Designing a minibinder against LILRB1

The target is an Ig-like C2-type domain of human leukocyte immunoglobulin-like receptor subfamily B member 1 (LILRB1).

Target sequence: LVVTGAYIKPTLSAQPSPVVNSGGNVILQCDSQVAFDGFSLCKEGEDEHPQCLNSQPHARGSSRAIFSVGPVSPSRRWWYRCYAYDSNSPYEWSLPSDLLELLVLG

Starting binder sequence: MSSRRRLRPRAAVFRRRLGPNRWVGQVRLYAGDRLVEANDDEVEAATLIELLRRAEAVADELAERYARR

Co-folded model of the target and the binder:
Amino acid sequence: LVVTGAYIKPTLSAQPSPVVNSGGNVILQCDSQVAFDGFSLCKEGEDEHPQCLNSQPHARGSSRAIFSVGPVSPSRRWWYRCYAYDSNSPYEWSLPSDLLELLVLG
Amino acid sequence: MSSRRRLRPRAAVFRRRLGPNRWVGQVRLYAGDRLVEANDDEVEAATLIELLRRAEAVADELAERYARR
Repeated sequence: LVVTGAYIKPTLSAQPSPVVNSGGNVILQCDSQVAFDGFSLCKEGEDEHPQCLNSQPHARGSSRAIFSVGPVSPSRRWWYRCYAYDSNSPYEWSLPSDLLELLVLG
Repeated sequence: MSSRRRLRPRAAVFRRRLGPNRWVGQVRLYAGDRLVEANDDEVEAATLIELLRRAEAVADELAERYARR
């Protein structure tokens, strides 16, 4: 009954931890098992249009993108998903990673 | 079971914006580079976020269909 990833999608994680002090920065890491050449990190919030950052273009077959986020504050939502995409076909995106929520202390 | 030899598919959404409040998308499953499943009717939503969430549900359905093959 438990669904355990019937299809491949990116994984989003925080380094070293999703718990971040106010005013701090955190590294978000997006990993993909599938050979795409671009990654997008999208911040979700109260707006209907997510604000997104794209990785720099890199060689096809790269499995990871790194994004620096911050400084964070407790007065805002820090909700993220990442996507992988083909830079030659910008209409094609992976399905989103699971939601990553940063917990801001302070 | 026999599924241990089958590649775990990847899912992708081909999204297009047709108007200020109109997004459409086709969800496709690939085994390697080979298209193995796709939705018949495009999904539609008013926002990109809603489109992507509907695409997740479609991908789940397609993956179940593929697993039964």

All structures and binding outcomes here are computed predictions, not measurements.

Does the variant with binder replacements F14R and W23Y retain less affinity than the starting design, our first reference?

Prediction: No, it holds far more, and becomes the reference. On the binder's first strand, F14 rests against target E92, whereas R14 forms a salt bridge with it. Neither residue at position 23 keeps a target contact. Binder A11 also gains a backbone hydrogen bond to target I8. Charge pairing plausibly helps, but neither replacement is tested alone.

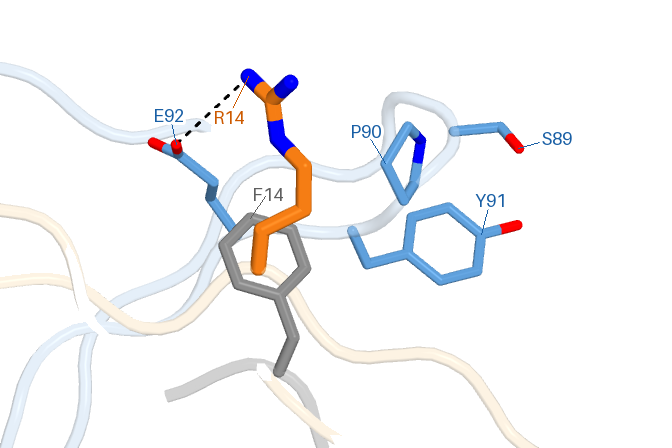
F14R, with the old side chain gray, the new one orange, and target S89, P90, Y91 and E92 blue. These views use one predicted model apiece and draw its polar contacts as dashes; the text goes by what most predictions agree on, which may be fewer bonds.

Is R15A an upgrade over the reference for binding?

Prediction: Yes, it's an upgrade, and is carried forward. Alanine keeps this strand position's backbone hydrogen bond to target Y91 but gives up arginine's packing against it. The backbone seems to be what matters, though the contacts don't explain the gain.

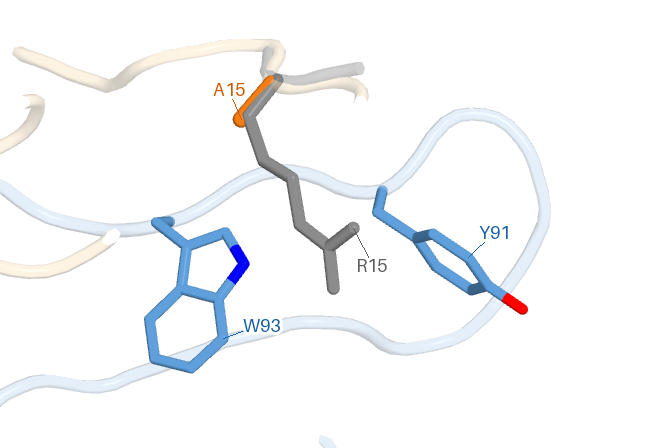
R15A beside target Y91 and W93.

If we introduce R10K and Y30K, should we expect the binder to improve?

Prediction: No, expect a decline, so the reference stays. Binder K10 touches target V34 as arginine does. On the second strand, Y30 lies against target E92 and hydrogen-bonds to it, while K30 makes no lasting contact despite its complementary charge. Either replacement could be responsible.

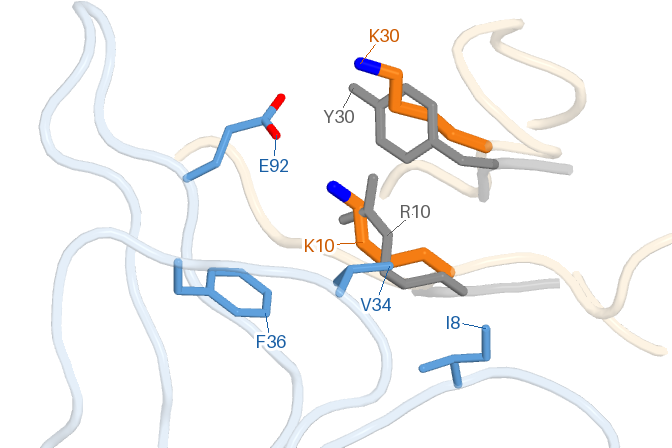
R10K and Y30K with target I8, V34, F36 and E92.

Assume V13K and A63M are introduced. Is binding predicted to drop?

Prediction: Yes, sharply, and both are discarded. In the reference, binder V13 pairs its backbone with target W93 and touches L95, while A63 on the helix meets target A6. The variant cannot be placed reliably on the target. A charge beside a leucine, or added bulk on the helix, may spoil the fit.

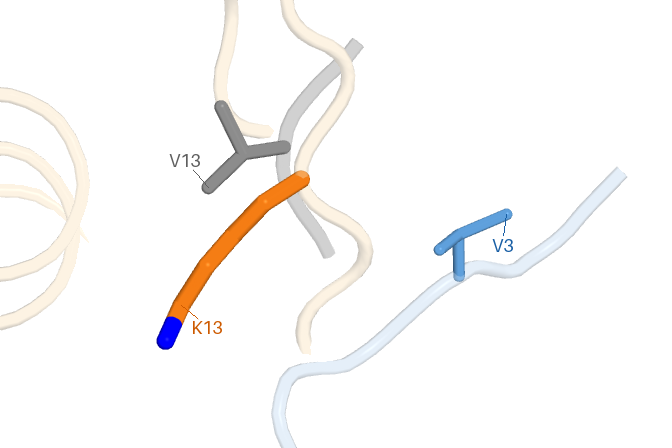
V13K and target V3, with the reference overlaid on the variant's pose.

Does the Y30E and L48E variant retain less affinity than the reference?

Prediction: Yes, far less, and it is set aside. Its position on the target is uncertain, so only the old contacts offer clues. Binder Y30 meets target E92, which could repel a glutamate, and helix residue L48 meets target W93, whose ring probably prefers a nonpolar neighbor.

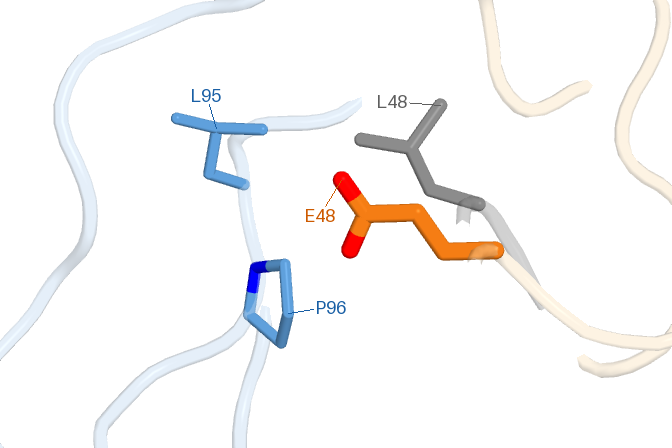
L48E and target L95 and P96, with the reference overlaid on the variant's pose.

Is D33G an upgrade for binding?

Prediction: No, it's a sideways move, and is not kept. This binder loop position has no stable target contact as aspartate or glycine, which may be why losing the charge matters little.

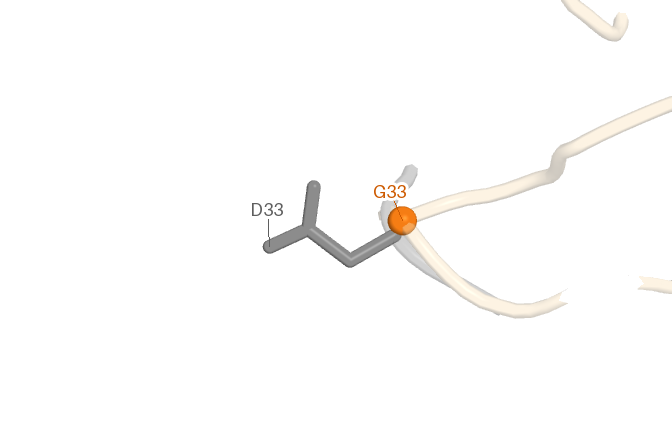
D33G, with no target residue near enough to draw.

If we introduce D60I, should we expect an improvement?

Prediction: No, expect no meaningful change, and the reference stands. On the binder's helix, D60 only grazes target Y7, while I60 settles against target G5. Contacts shift elsewhere, including loss of the backbone bond between binder A15 and target Y91, so gains and losses may cancel.

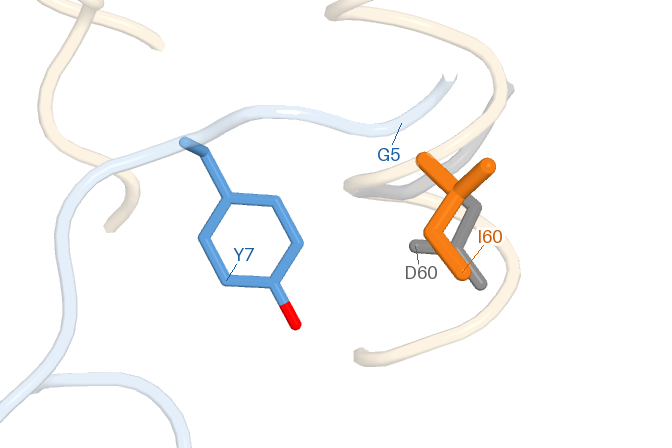
D60I beside target G5 and Y7.

Assume A12S and Y30L are introduced. Is binding predicted to fall?

Prediction: No, it stays level, and neither is adopted. Binder position 12 only brushes target E92, W93 and L95 either way. L30 loses tyrosine's hydrogen bond and packing with target E92. Those contacts therefore look dispensable here, and their loss alone probably doesn't explain the earlier declines involving Y30.

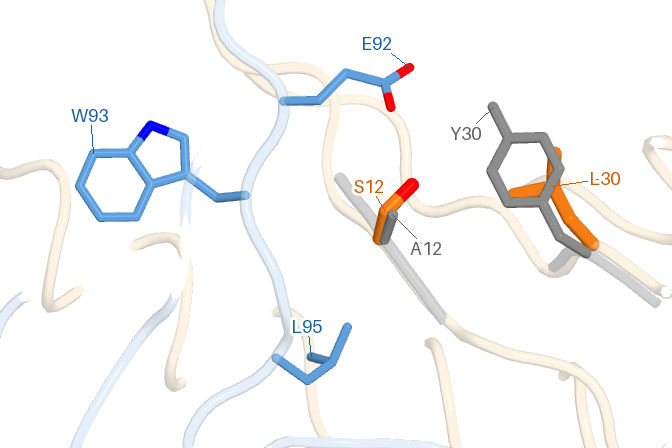
A12S and Y30L with target E92, W93 and L95.

Does the A31V and A67R variant retain less affinity than the reference?

Prediction: No, it holds slightly more, and becomes the new reference. Binder position 31 on the second strand and position 67 on the helix have no persistent target contact before or after, leaving the small gain unexplained.

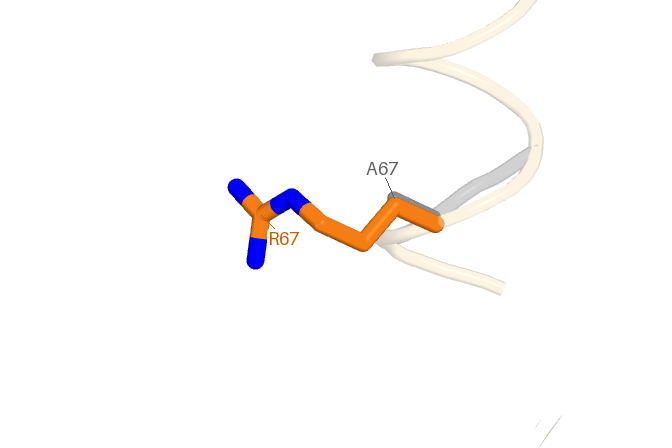
A67R, with no target residue within drawing range.

Are R8M and R10I together an upgrade over the reference?

Prediction: No, they're a sideways move, and both arginines stay. In the binder's loop, R8 hydrogen-bonds to the backbone of target G5 and touches I8, whereas M8 lies along target G5 through I8 without that bond. Binder I10 keeps target V34 and adds I8. Nonpolar packing may make up for the lost polar contact.

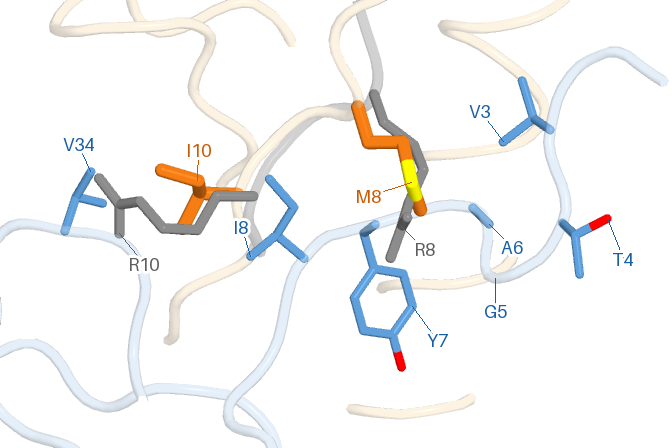
R8M and R10I with target V3 through I8 and V34.

If we introduce L48V, should we expect the binder to improve?

Prediction: No, expect much the same binding, so leucine remains. Both side chains reach target W93 from the helix, and neighboring binder I49 picks up target C42. A smaller hydrophobic residue seems sufficient here.

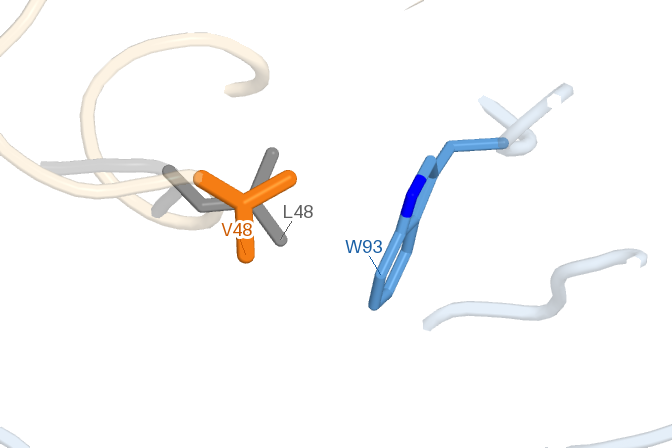
L48V beside target W93.

Assume R53F and A63V are introduced. Is binding predicted to drop?

Prediction: No, it holds level, and the reference is unchanged. Binder R53 forms a salt bridge with target E44 but sits near the positive target R81. F53 keeps the packing against R81 and P96 while removing both attraction and repulsion, perhaps an even trade. Further along the helix, V63 touches target A6 and Y7 just as alanine does.

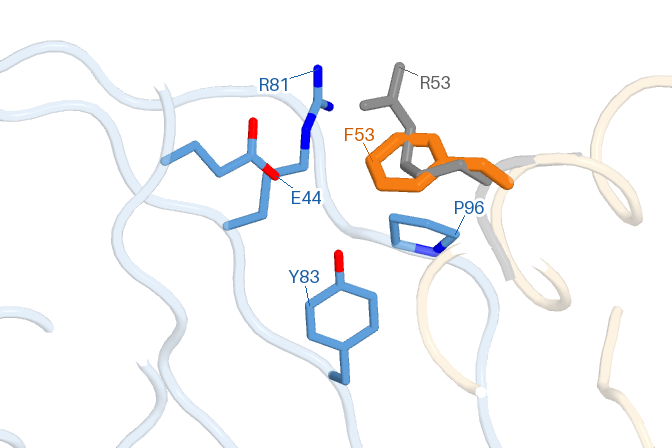
R53F among target E44, R81, Y83 and P96.

Does the P9Y and A11V variant retain less affinity than the reference?

Prediction: Yes, it retains less, and is dropped. Binder Y9, just before the first strand, adds a backbone bond to target A6 and packing against A6 and Y7. V11 still touches target Y7 and L95 but loses alanine's backbone bond to I8. Hydrogen bonds from binder R8, A15 and Y30 also disappear, suggesting that added bulk shifts the strand.

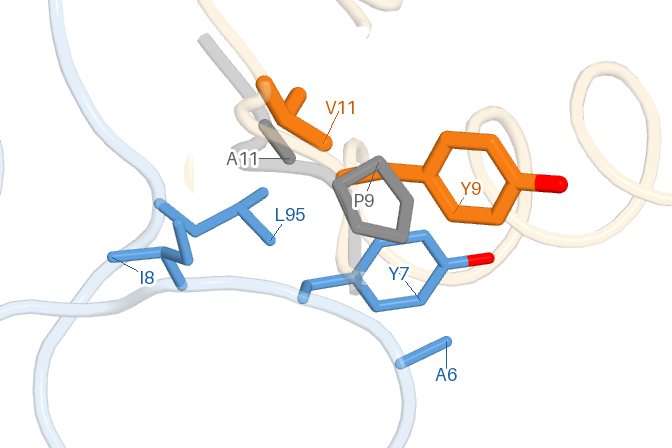
P9Y and A11V with target A6, Y7, I8 and L95.

Is R10V an upgrade over the reference for binding?

Prediction: No, it's a sideways move, and is not retained. On the first strand, valine preserves arginine's contact with target V34 and adds I8, so this position appears not to need a positive charge.

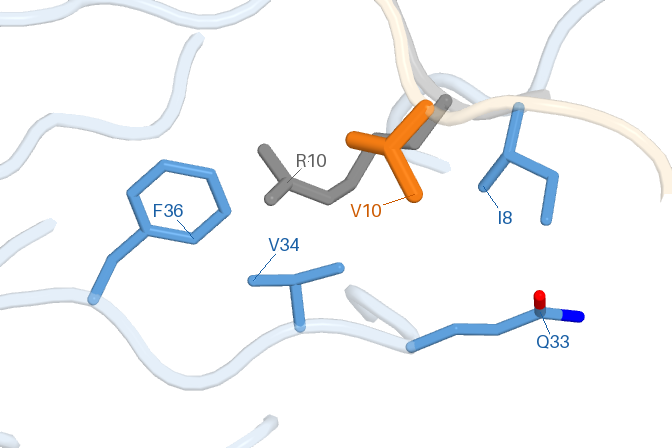
R10V with target I8, Q33, V34 and F36.

The best design carries F14R, R15A, W23Y, A31V and A67R. It is predicted to bind far better than the start, with a confidently modelled interface.

Final sequence: MSSRRRLRPRAAVRARRLGPNRYVGQVRLYVGDRLVEANDDEVEAATLIELLRRAEAVADELAERYRRR

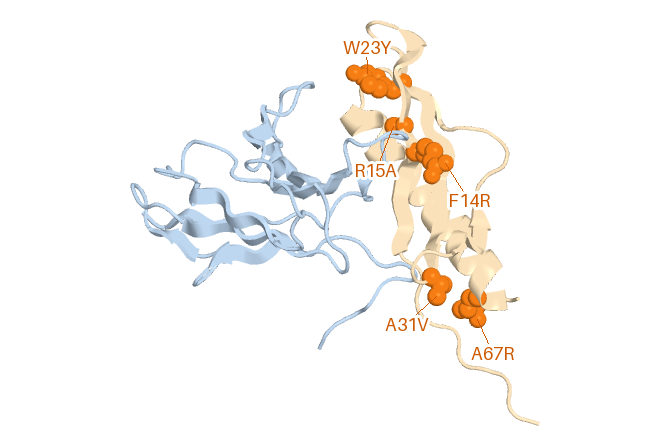
The final complex, with the target pale blue, the binder pale orange and side chains that differ from the start as orange spheres.

What does this target want from a binder?

The predictions favor backbone pairing, from binder P9 and A11 to target I8, V13 to target W93, and A15 to target Y91. Along that stretch they favor alanine over arginine at 15 and, judging from paired replacements, a small residue at 11, a nonpolar one at 13 and arginine at 14, which joins binder R28 in salt-bridging target E92.

On the helix they favor hydrophobic residues at 48, 49 and 52 against the target's Y83, W93 and P96 patch, and compact ones at 59 and 63 near target Y7. Binder positions 8, 10, 30, 53 and 60 accept nonpolar replacements without a clear predicted gain.

The combinations to avoid are V13K with A63M and Y30E with L48E, both of which put charge at a nonpolar contact. P9Y with A11V and R10K with Y30K carry smaller but clear predicted costs.